A β-sheet face poses an awkward chemical problem: a binder must cover its exposed nonpolar side chains while accommodating the charged and polar groups around them. The site considered here, on a heme utilization protein, had a phenylalanine and a methionine set among threonines, serines and charged residues. All structures and binding outcomes below were computed predictions, not measurements.

Target sequence: MEATMIRQAAVVLAAVGSVMAAGMAQAASFDGNWSVLLTTSKGNCDKAYRFPVLVSGGRISYAGQSGATAQGGVNPSGQVSARFARGGDTLAASGRVKGDFGMGTWQSPTRECAGSWTAEKR

Starting 71-residue minibinder: MSEKFKKMLKYAVKQAIKNGLSAEKIKIILDLLKENEKGLPEEDEENFDPNDPDGPLAKLVANLIAAMKRQ

Modelled complex:
Amino acid sequence: MEATMIRQAAVVLAAVGSVMAAGMAQAASFDGNWSVLLTTSKGNCDKAYRFPVLVSGGRISYAGQSGATAQGGVNPSGQVSARFARGGDTLAASGRVKGDFGMGTWQSPTRECAGSWTAEKR
Amino acid sequence: MSEKFKKMLKYAVKQAIKNGLSAEKIKIILDLLKENEKGLPEEDEENFDPNDPDGPLAKLVANLIAAMKRQ
């Protein structure tokens, strides 16, 4: 009973979170290579950091060389939800894209930093 | 829509015009800011000062305009 309830709750949360982030695909108008600029407004992380992202079928993947991974997506209305990980560090980002541009916020509980992001399609 | 958010929209339009952005790009900036209103840094939104270019919201606007100028 408890294992069944845990599995059902985990499947629902994972499906909603992952599907909404990854499975809200087919926003083909936003597909392509994007350059993302993170700017830190809280905490002692780097003031600015730029990295590439691939959007394919609305799904976001990390396209840089640092060995980071990404999960998340862009829905057809341009809503962005993403999580990035490298080693023990994690970062969550949300926001919007419109045309070839985007903006939003990010936070990293593991680094105790937060800020904003902008993006441009290449 | 809060008064501080309205100030940010006016600031963004002023900066976009100053930087020579087209009407189409200005509309995109406004749409992105409006669609992100609830997602913006709320503590910084309360204290938006258009005369402080180092504030987080002013930096966000500057970064977006810079991206649009490159295209």

The binder met the sheet mainly through two helices. Helix 2 lay against the target from Arg96 to Met103, while helix 4 reached target Phe101 and Met103 and a neighboring surface that included Thr39, Thr118 and Glu120. Each mutant was made from, and compared with, the best design so far, called the working design.

## Mutant 1: Asp31→Glu + Leu64→Pro + Ala67→Gly

Binder Asp31 formed a salt bridge with target Lys98. In helix 4, Leu64 lightly touched the target around Phe101 and Met103, and Ala67 rested against Phe101 and Glu120. The variant showed greatly reduced predicted binding and was discarded. No reliable complex emerged. Proline and glycine both destabilize helices, so damage to helix 4 was a plausible cause.

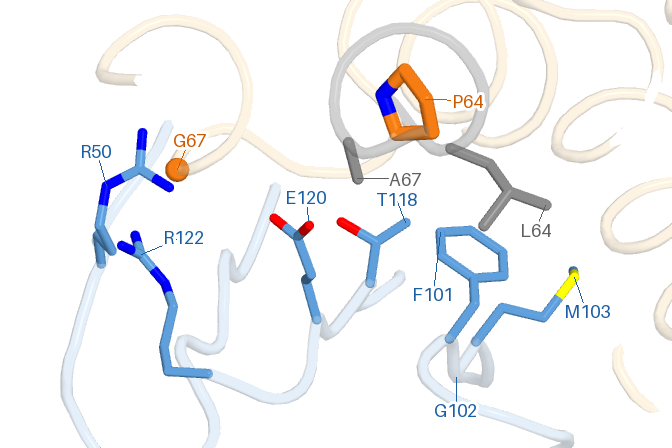
Leu64→Pro and Ala67→Gly near target Phe101, Met103 and Glu120, with old side chains gray, new ones orange and target residues blue. Here and below, any dashes link polar atoms that lie close in one sampled model; the discussion ignores those that don't recur across predictions.

## Mutant 2: Ile28→Met + Leu32→Ile + Leu40→Asp

Binder Ile28 lay against target Lys98 and Phe101, Leu32 contacted Arg96 to Lys98 and Phe101 to Met103, and the loop residue Leu40 grazed Met103 and Thr105. Modelled binding was severely impaired, and the binder could not be placed with confidence. A β-branched isoleucine may have fitted poorly at 32, or aspartate may have disturbed the loop, but the effects were inseparable.

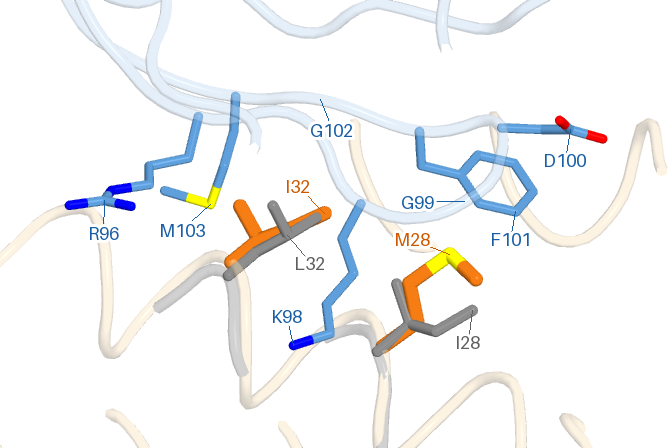
Leu32→Ile and Ile28→Met, overlaid on the earlier design's pose, beside target Lys98, Phe101 and Met103.

## Mutant 3: Lys59→Ile

Lys59, in binder helix 4, made only glancing contact with target Thr39. For this variant, the predicted strength of binding persisted. Isoleucine settled more closely against Thr39, but that extra contact apparently added little, and the starting sequence remained the working design.

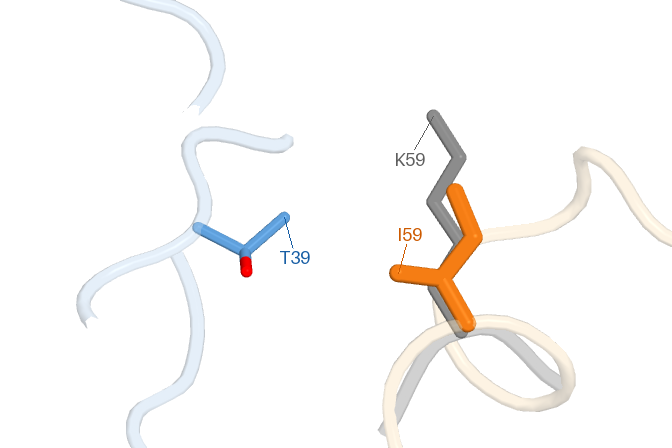
Lys59→Ile beside target Thr39.

## Mutant 4: Asn36→Ala

Asn36, in binder helix 2, lay against target Arg96 and Met103. The alanine variant was predicted to bind better and became the working design. Ala36 only brushed Met103, and binder Pro56 lost its packing against target Ser41, so added contact did not explain the gain. Alanine may have stabilized the helix or spared the cost of partly burying an amide.

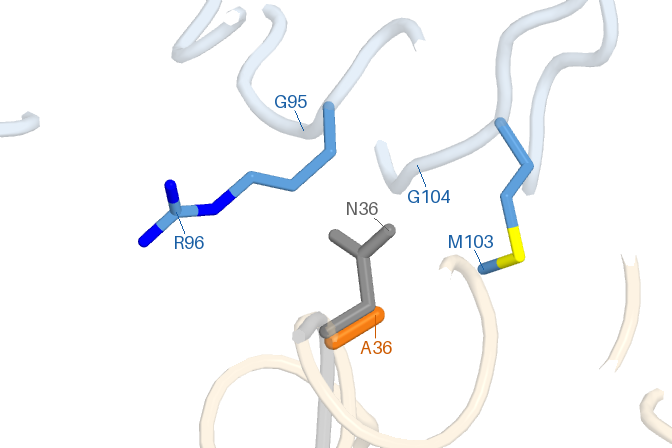
Asn36→Ala near target Arg96 and Met103.

## Mutant 5: Asp31→Glu

This change lengthened the helix 2 side chain that paired with target Lys98 by one methylene group. The variant showed essentially unchanged binding in the prediction and was not kept. Glu31 still lay against Lys98 but made no salt bridge, suggesting that this ion pair was dispensable. It also pointed to the helix 4 changes as the trouble in mutant 1.

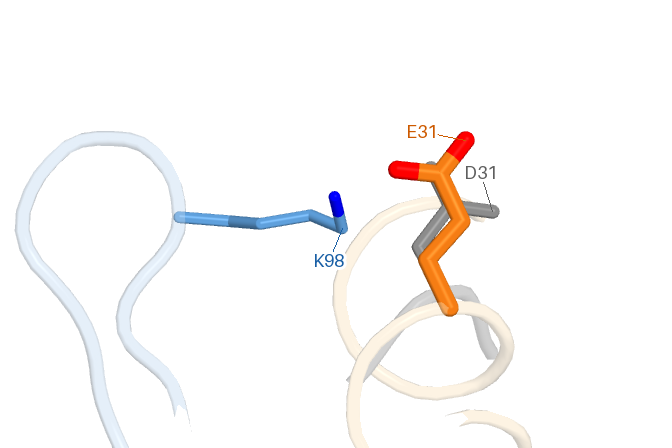
Asp31→Glu beside target Lys98.

## Mutant 6: Leu32→Ala + Leu60→His + Leu64→Gln

All three binder leucines reached target Met103: Leu32 as part of its broad contact, Leu60 while also touching Ser116, and Leu64 only lightly. Predicted binding was badly impaired, with no dependable bound arrangement. Shortening one leucine and making two polar probably stripped away the nonpolar surface covering the methionine.

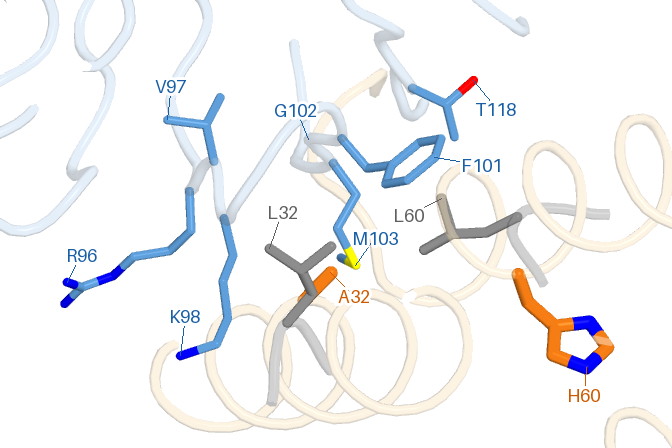
Leu32→Ala and Leu60→His, overlaid on the earlier design's pose, near target Phe101, Met103 and Thr118.

## Mutant 7: Pro41→Trp + Asp44→Lys + Gln71→His

Binder Pro41 and Asp44 skimmed target Thr105 and Ser41, respectively. The terminal Gln71 rested on target Phe101 and hydrogen-bonded to the Lys121 backbone. The computed strength of binding shrank.

Trp41 reached target Met103, and His71 kept Phe101 while hydrogen-bonding to Asp100. Lys44 found no lasting partner, however, and binder Glu43 lost its salt bridge to target Lys42. The new contacts seemingly failed to offset that loss or a change in loop shape.

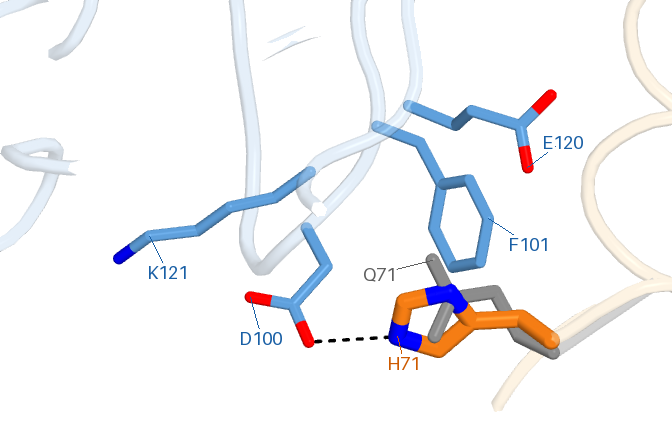
Gln71→His among target Asp100, Phe101, Glu120 and Lys121.

## Mutant 8: Lys25→Val + Leu33→Ile + Ala67→Pro

In binder helix 2, Lys25 grazed target Phe101 and Leu33 lay on Met103; in helix 4, Ala67 met Phe101 and Glu120. The variant was predicted to bind far worse and gave no trustworthy complex. Proline lacks the amide hydrogen that a helix needs, and β-branched residues also tend to disfavor helices, so either binding helix could have suffered.

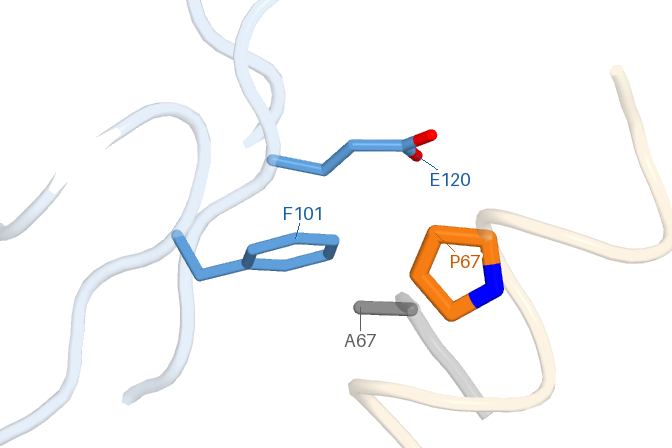
Ala67→Pro beside target Phe101 and Glu120.

## Mutant 9: Gly39→Gln + Glu43→Asn

Binder Gly39, at the end of helix 2, just reached target Thr105, while Glu43 in helix 3 formed a salt bridge with Lys42. The variant showed reduced modelled binding. Gln39 brushed target Gln79 and Ser94, and Asn43 scarcely touched Lys42. Binder Leu40 and Pro56 gained packing against Thr105 and Ser41, but losing the ion pair or glycine's backbone freedom may have cost more.

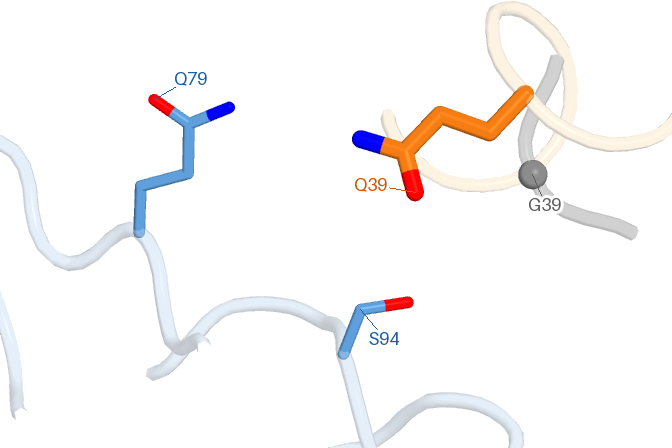
Gly39→Gln near target Gln79 and Ser94.

## Mutant 10: Ile28→Asp + Lys59→Met + Ala67→Leu

Binder Ile28 and Ala67 both contacted target Phe101, Ala67 also met Glu120, and Lys59 skimmed Thr39. Binding was strongly impaired in the prediction.

Each new residue found target partners: Asp28 paired with Lys98, Met59 lay on Thr39 and Lys47, and Leu67 added Thr118. Yet binder Leu32 lost its packing against Phe101, Asp31 against Lys98, and Asn63 against Leu37. The new charge or bulk may have shifted the helices out of a better fit.

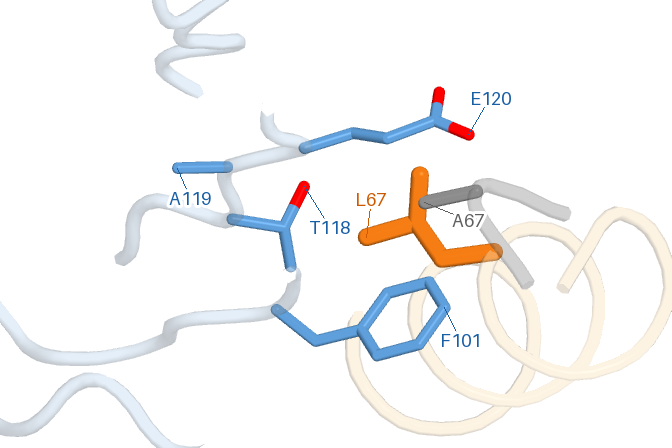
Ala67→Leu near target Phe101, Thr118 and Glu120.

## Mutant 11: Lys18→Glu

Lys18, in binder helix 1, had no persistent contact with the target. With its charge reversed, the predicted strength of binding fell. Glu18 made no steady contact either, so the interface offered no explanation; altered electrostatics within the binder was one possibility.

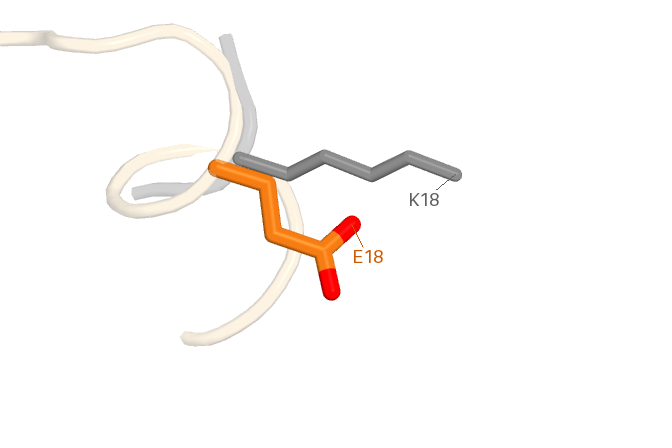
Lys18→Glu, with no target residue close enough to be drawn.

## Mutant 12: Ile28→Thr + Gln71→Asn

Both binder residues lay against target Phe101, and Gln71 also hydrogen-bonded to the Lys121 backbone. The variant was computed to bind better, and both changes joined Ala36 in the working design. Thr28 now packed against target Lys98, while Asn71 kept Phe101 and hydrogen-bonded to Glu120. The smaller side chains may have suited the charged border of the site, although this mutant alone could not apportion the credit.

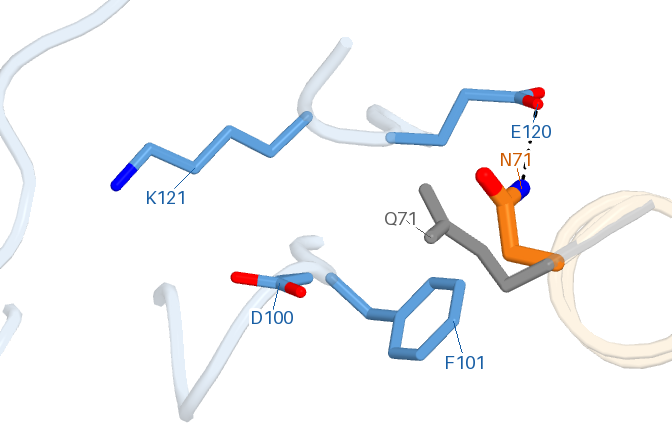
Gln71→Asn among target Phe101, Glu120 and Lys121.

## Mutant 13: Leu32→Asp + Leu33→Met + Pro41→Tyr

Binder Leu32 spanned the target strands bearing Val97 and Phe101, Leu33 rested on Met103, and Pro41 grazed Thr105. The variant showed sharply reduced predicted binding, and its position on the target was uncertain. The cost of burying a carboxylate at 32 was a likely cause. Every mutant that replaced Leu32 fared much worse, though each carried other changes too.

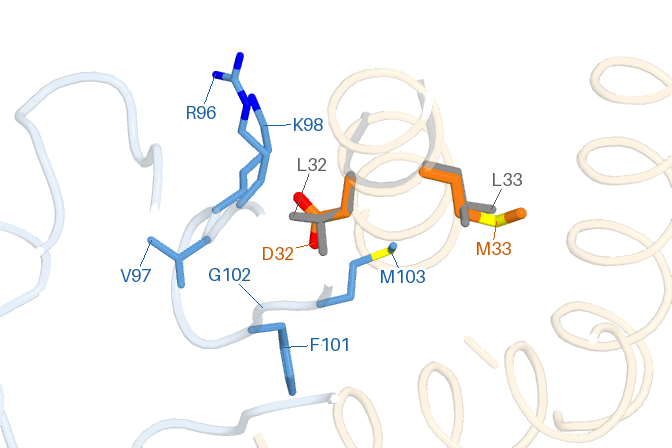
Leu32→Asp and Leu33→Met, overlaid on the earlier design's pose, near target Val97, Phe101 and Met103.

## Mutant 14: Asn71→Gln

This change restored the binder's original terminal residue in place of an asparagine that contacted target Phe101 and Glu120. Modelled binding was preserved, and the working design kept Asn71. Glutamine stayed on Phe101 and returned its hydrogen bond to the Lys121 backbone. Either amide apparently served, which implied that Thr28 had supplied most of the gain in mutant 12.

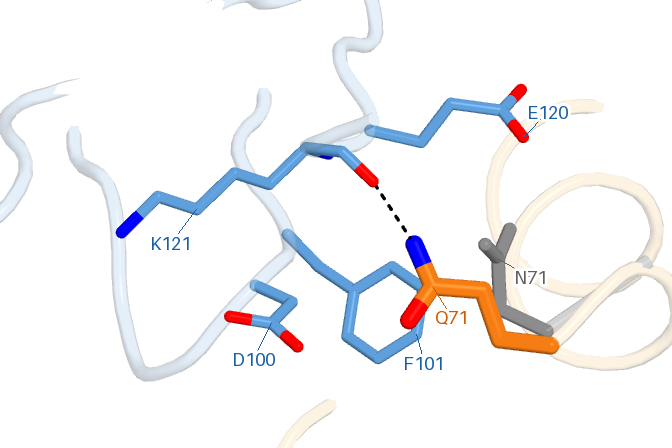
Asn71→Gln among target Phe101, Glu120 and Lys121.

## Mutant 15: Glu35→Leu

Glu35, in binder helix 2, lay along target Arg96. For the leucine variant, the expected strength of binding diminished. Leu35 still packed against Arg96, but its side chain could form neither hydrogen bonds nor ion pairs, probably a disadvantage beside target Arg96 and Lys98.

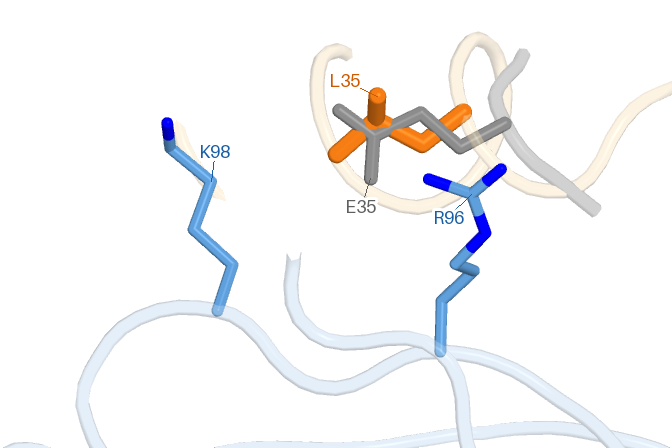
Glu35→Leu beside target Arg96 and Lys98.

## Mutant 16: Met8→Leu + Lys34→Ile + Asp44→Trp

These residues, in binder helices 1, 2 and 3, had no stable target contacts in the working design. The variant was predicted to bind better, and all three changes were carried forward. Leu8 and Ile34 remained unengaged, whereas Trp44 lay across target Thr105, Gly115 and Ser116. Such small residues leave room for a flat indole ring, making this contact the likeliest contributor, though effects of the other changes on the fold were not excluded.

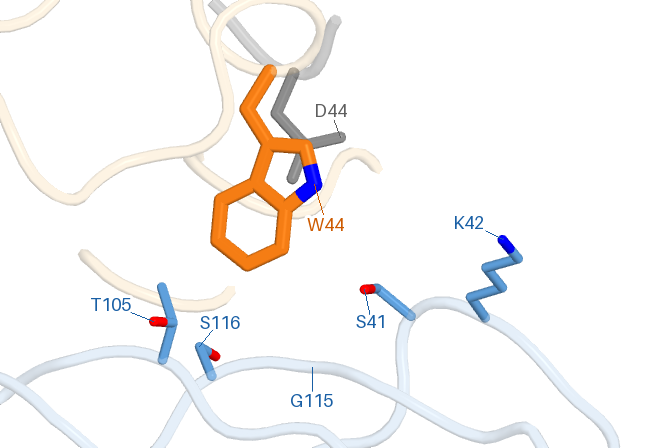
Asp44→Trp near target Thr105, Gly115 and Ser116.

## Mutant 17: Glu35→Arg

Binder Glu35 now formed a salt bridge with target Lys98, besides lying on Arg96 and hydrogen-bonding to it through the binder backbone. The variant showed about the same predicted binding and was not adopted. Arg35 kept both Arg96 contacts and hydrogen-bonded to the backbones of target Ser77 and Val97, perhaps offsetting the lost ion pair and the nearby like charge. Taken with the leucine result, this suggested that polarity mattered more here than the sign of the charge.

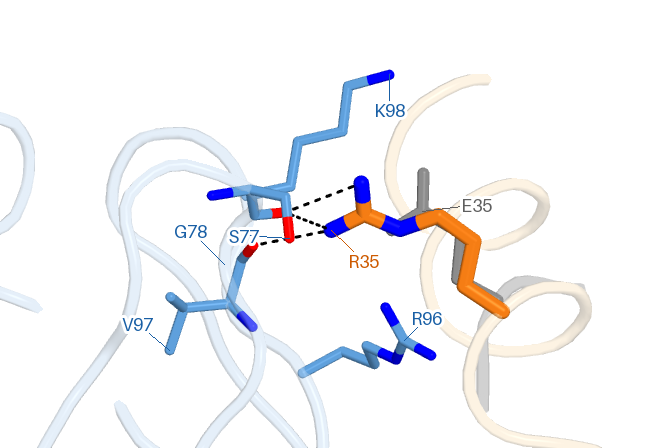
Glu35→Arg among target Ser77, Arg96, Val97 and Lys98.

## Mutant 18: Trp44→Phe

The indole of binder Trp44 covered target Thr105, Gly115 and Ser116. With phenylalanine, computed binding was impaired. The smaller ring packed only against Gly115, although binder Pro41 gained contact with Thr105. This single change showed that the residue at 44 mattered, probably because tryptophan spanned more of the patch.

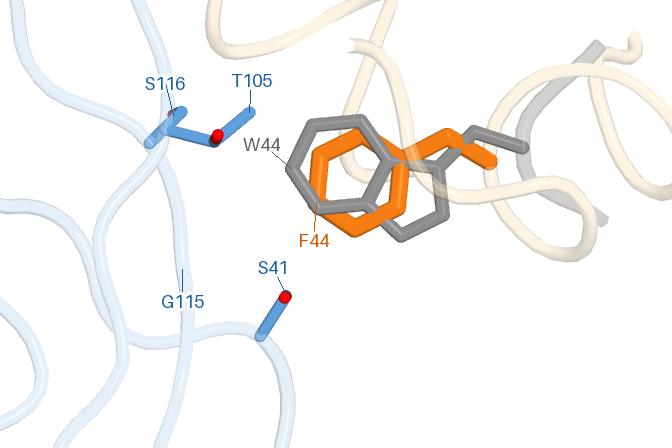
Trp44→Phe near target Thr105, Gly115 and Ser116.

## Mutant 19: Pro56→Asp + Met68→Trp + Arg70→Asn

Along binder helix 4, Pro56 brushed target Ser41, Met68 rested on Phe101, and Arg70 formed a salt bridge with Glu120 while lying near the like-charged Arg50. The predicted strength of binding dropped steeply.

Asp56 still brushed Ser41 and Trp68 stayed on Phe101, but Asn70 hardly reached Glu120. Salt bridges gained from binder Glu35 to target Arg96 and from Glu43 to Lys42 did not compensate. The lost Glu120 pairing or the bulk of Trp68 may have been responsible.

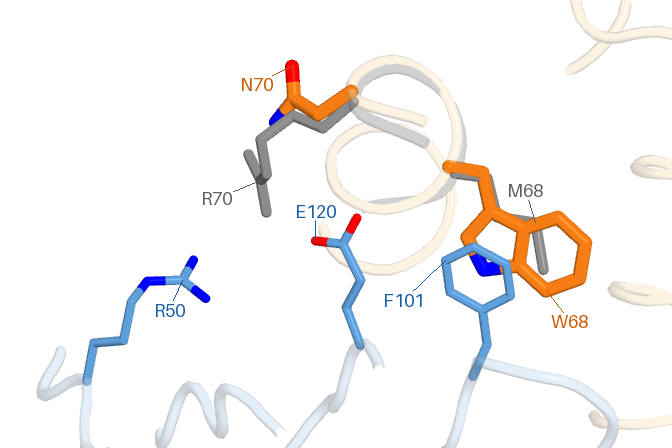
Arg70→Asn and Met68→Trp near target Arg50, Phe101 and Glu120.

## The resulting design

The best design overall was mutant 16: MSEKFKKLLKYAVKQAIKNGLSAEKIKTILDLLIEAEKGLPEEWEENFDPNDPDGPLAKLVANLIAAMKRN

It carried Met8→Leu + Ile28→Thr + Lys34→Ile + Asn36→Ala + Asp44→Trp + Gln71→Asn. It was predicted to bind far better than the starting design, and its interface was modelled with confidence.

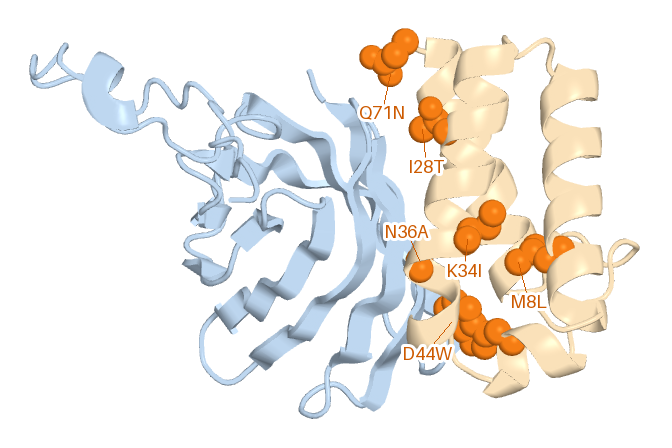
The final complex, with the target pale blue, the binder pale orange and side chains that differ from the start as orange spheres.

The predictions favored a nonpolar cover for target Phe101 and Met103, built from binder Leu32, Leu33, Leu60, Leu64, Ala67 and Met68, with Leu32 reaching across two strands. They also favored a broad aromatic ring at 44, tryptophan over phenylalanine, on the target patch around Gly115. Smaller side chains did well at 36 and, by inference, at 28.

Around this center, the preferred design was polar. Position 35 accepted glutamate or arginine better than leucine, position 31 took either acid, and position 71 either amide. Binder Arg70 paired with target Glu120 and binder Asn63 hydrogen-bonded to target Thr39, although neither was tested alone.

The predictions disfavored glutamate at 18 and, on the less direct evidence of combined changes, proline or glycine at 64 and 67, small or polar replacements for the central leucines, and new contacts gained at the expense of the packing on target Phe101.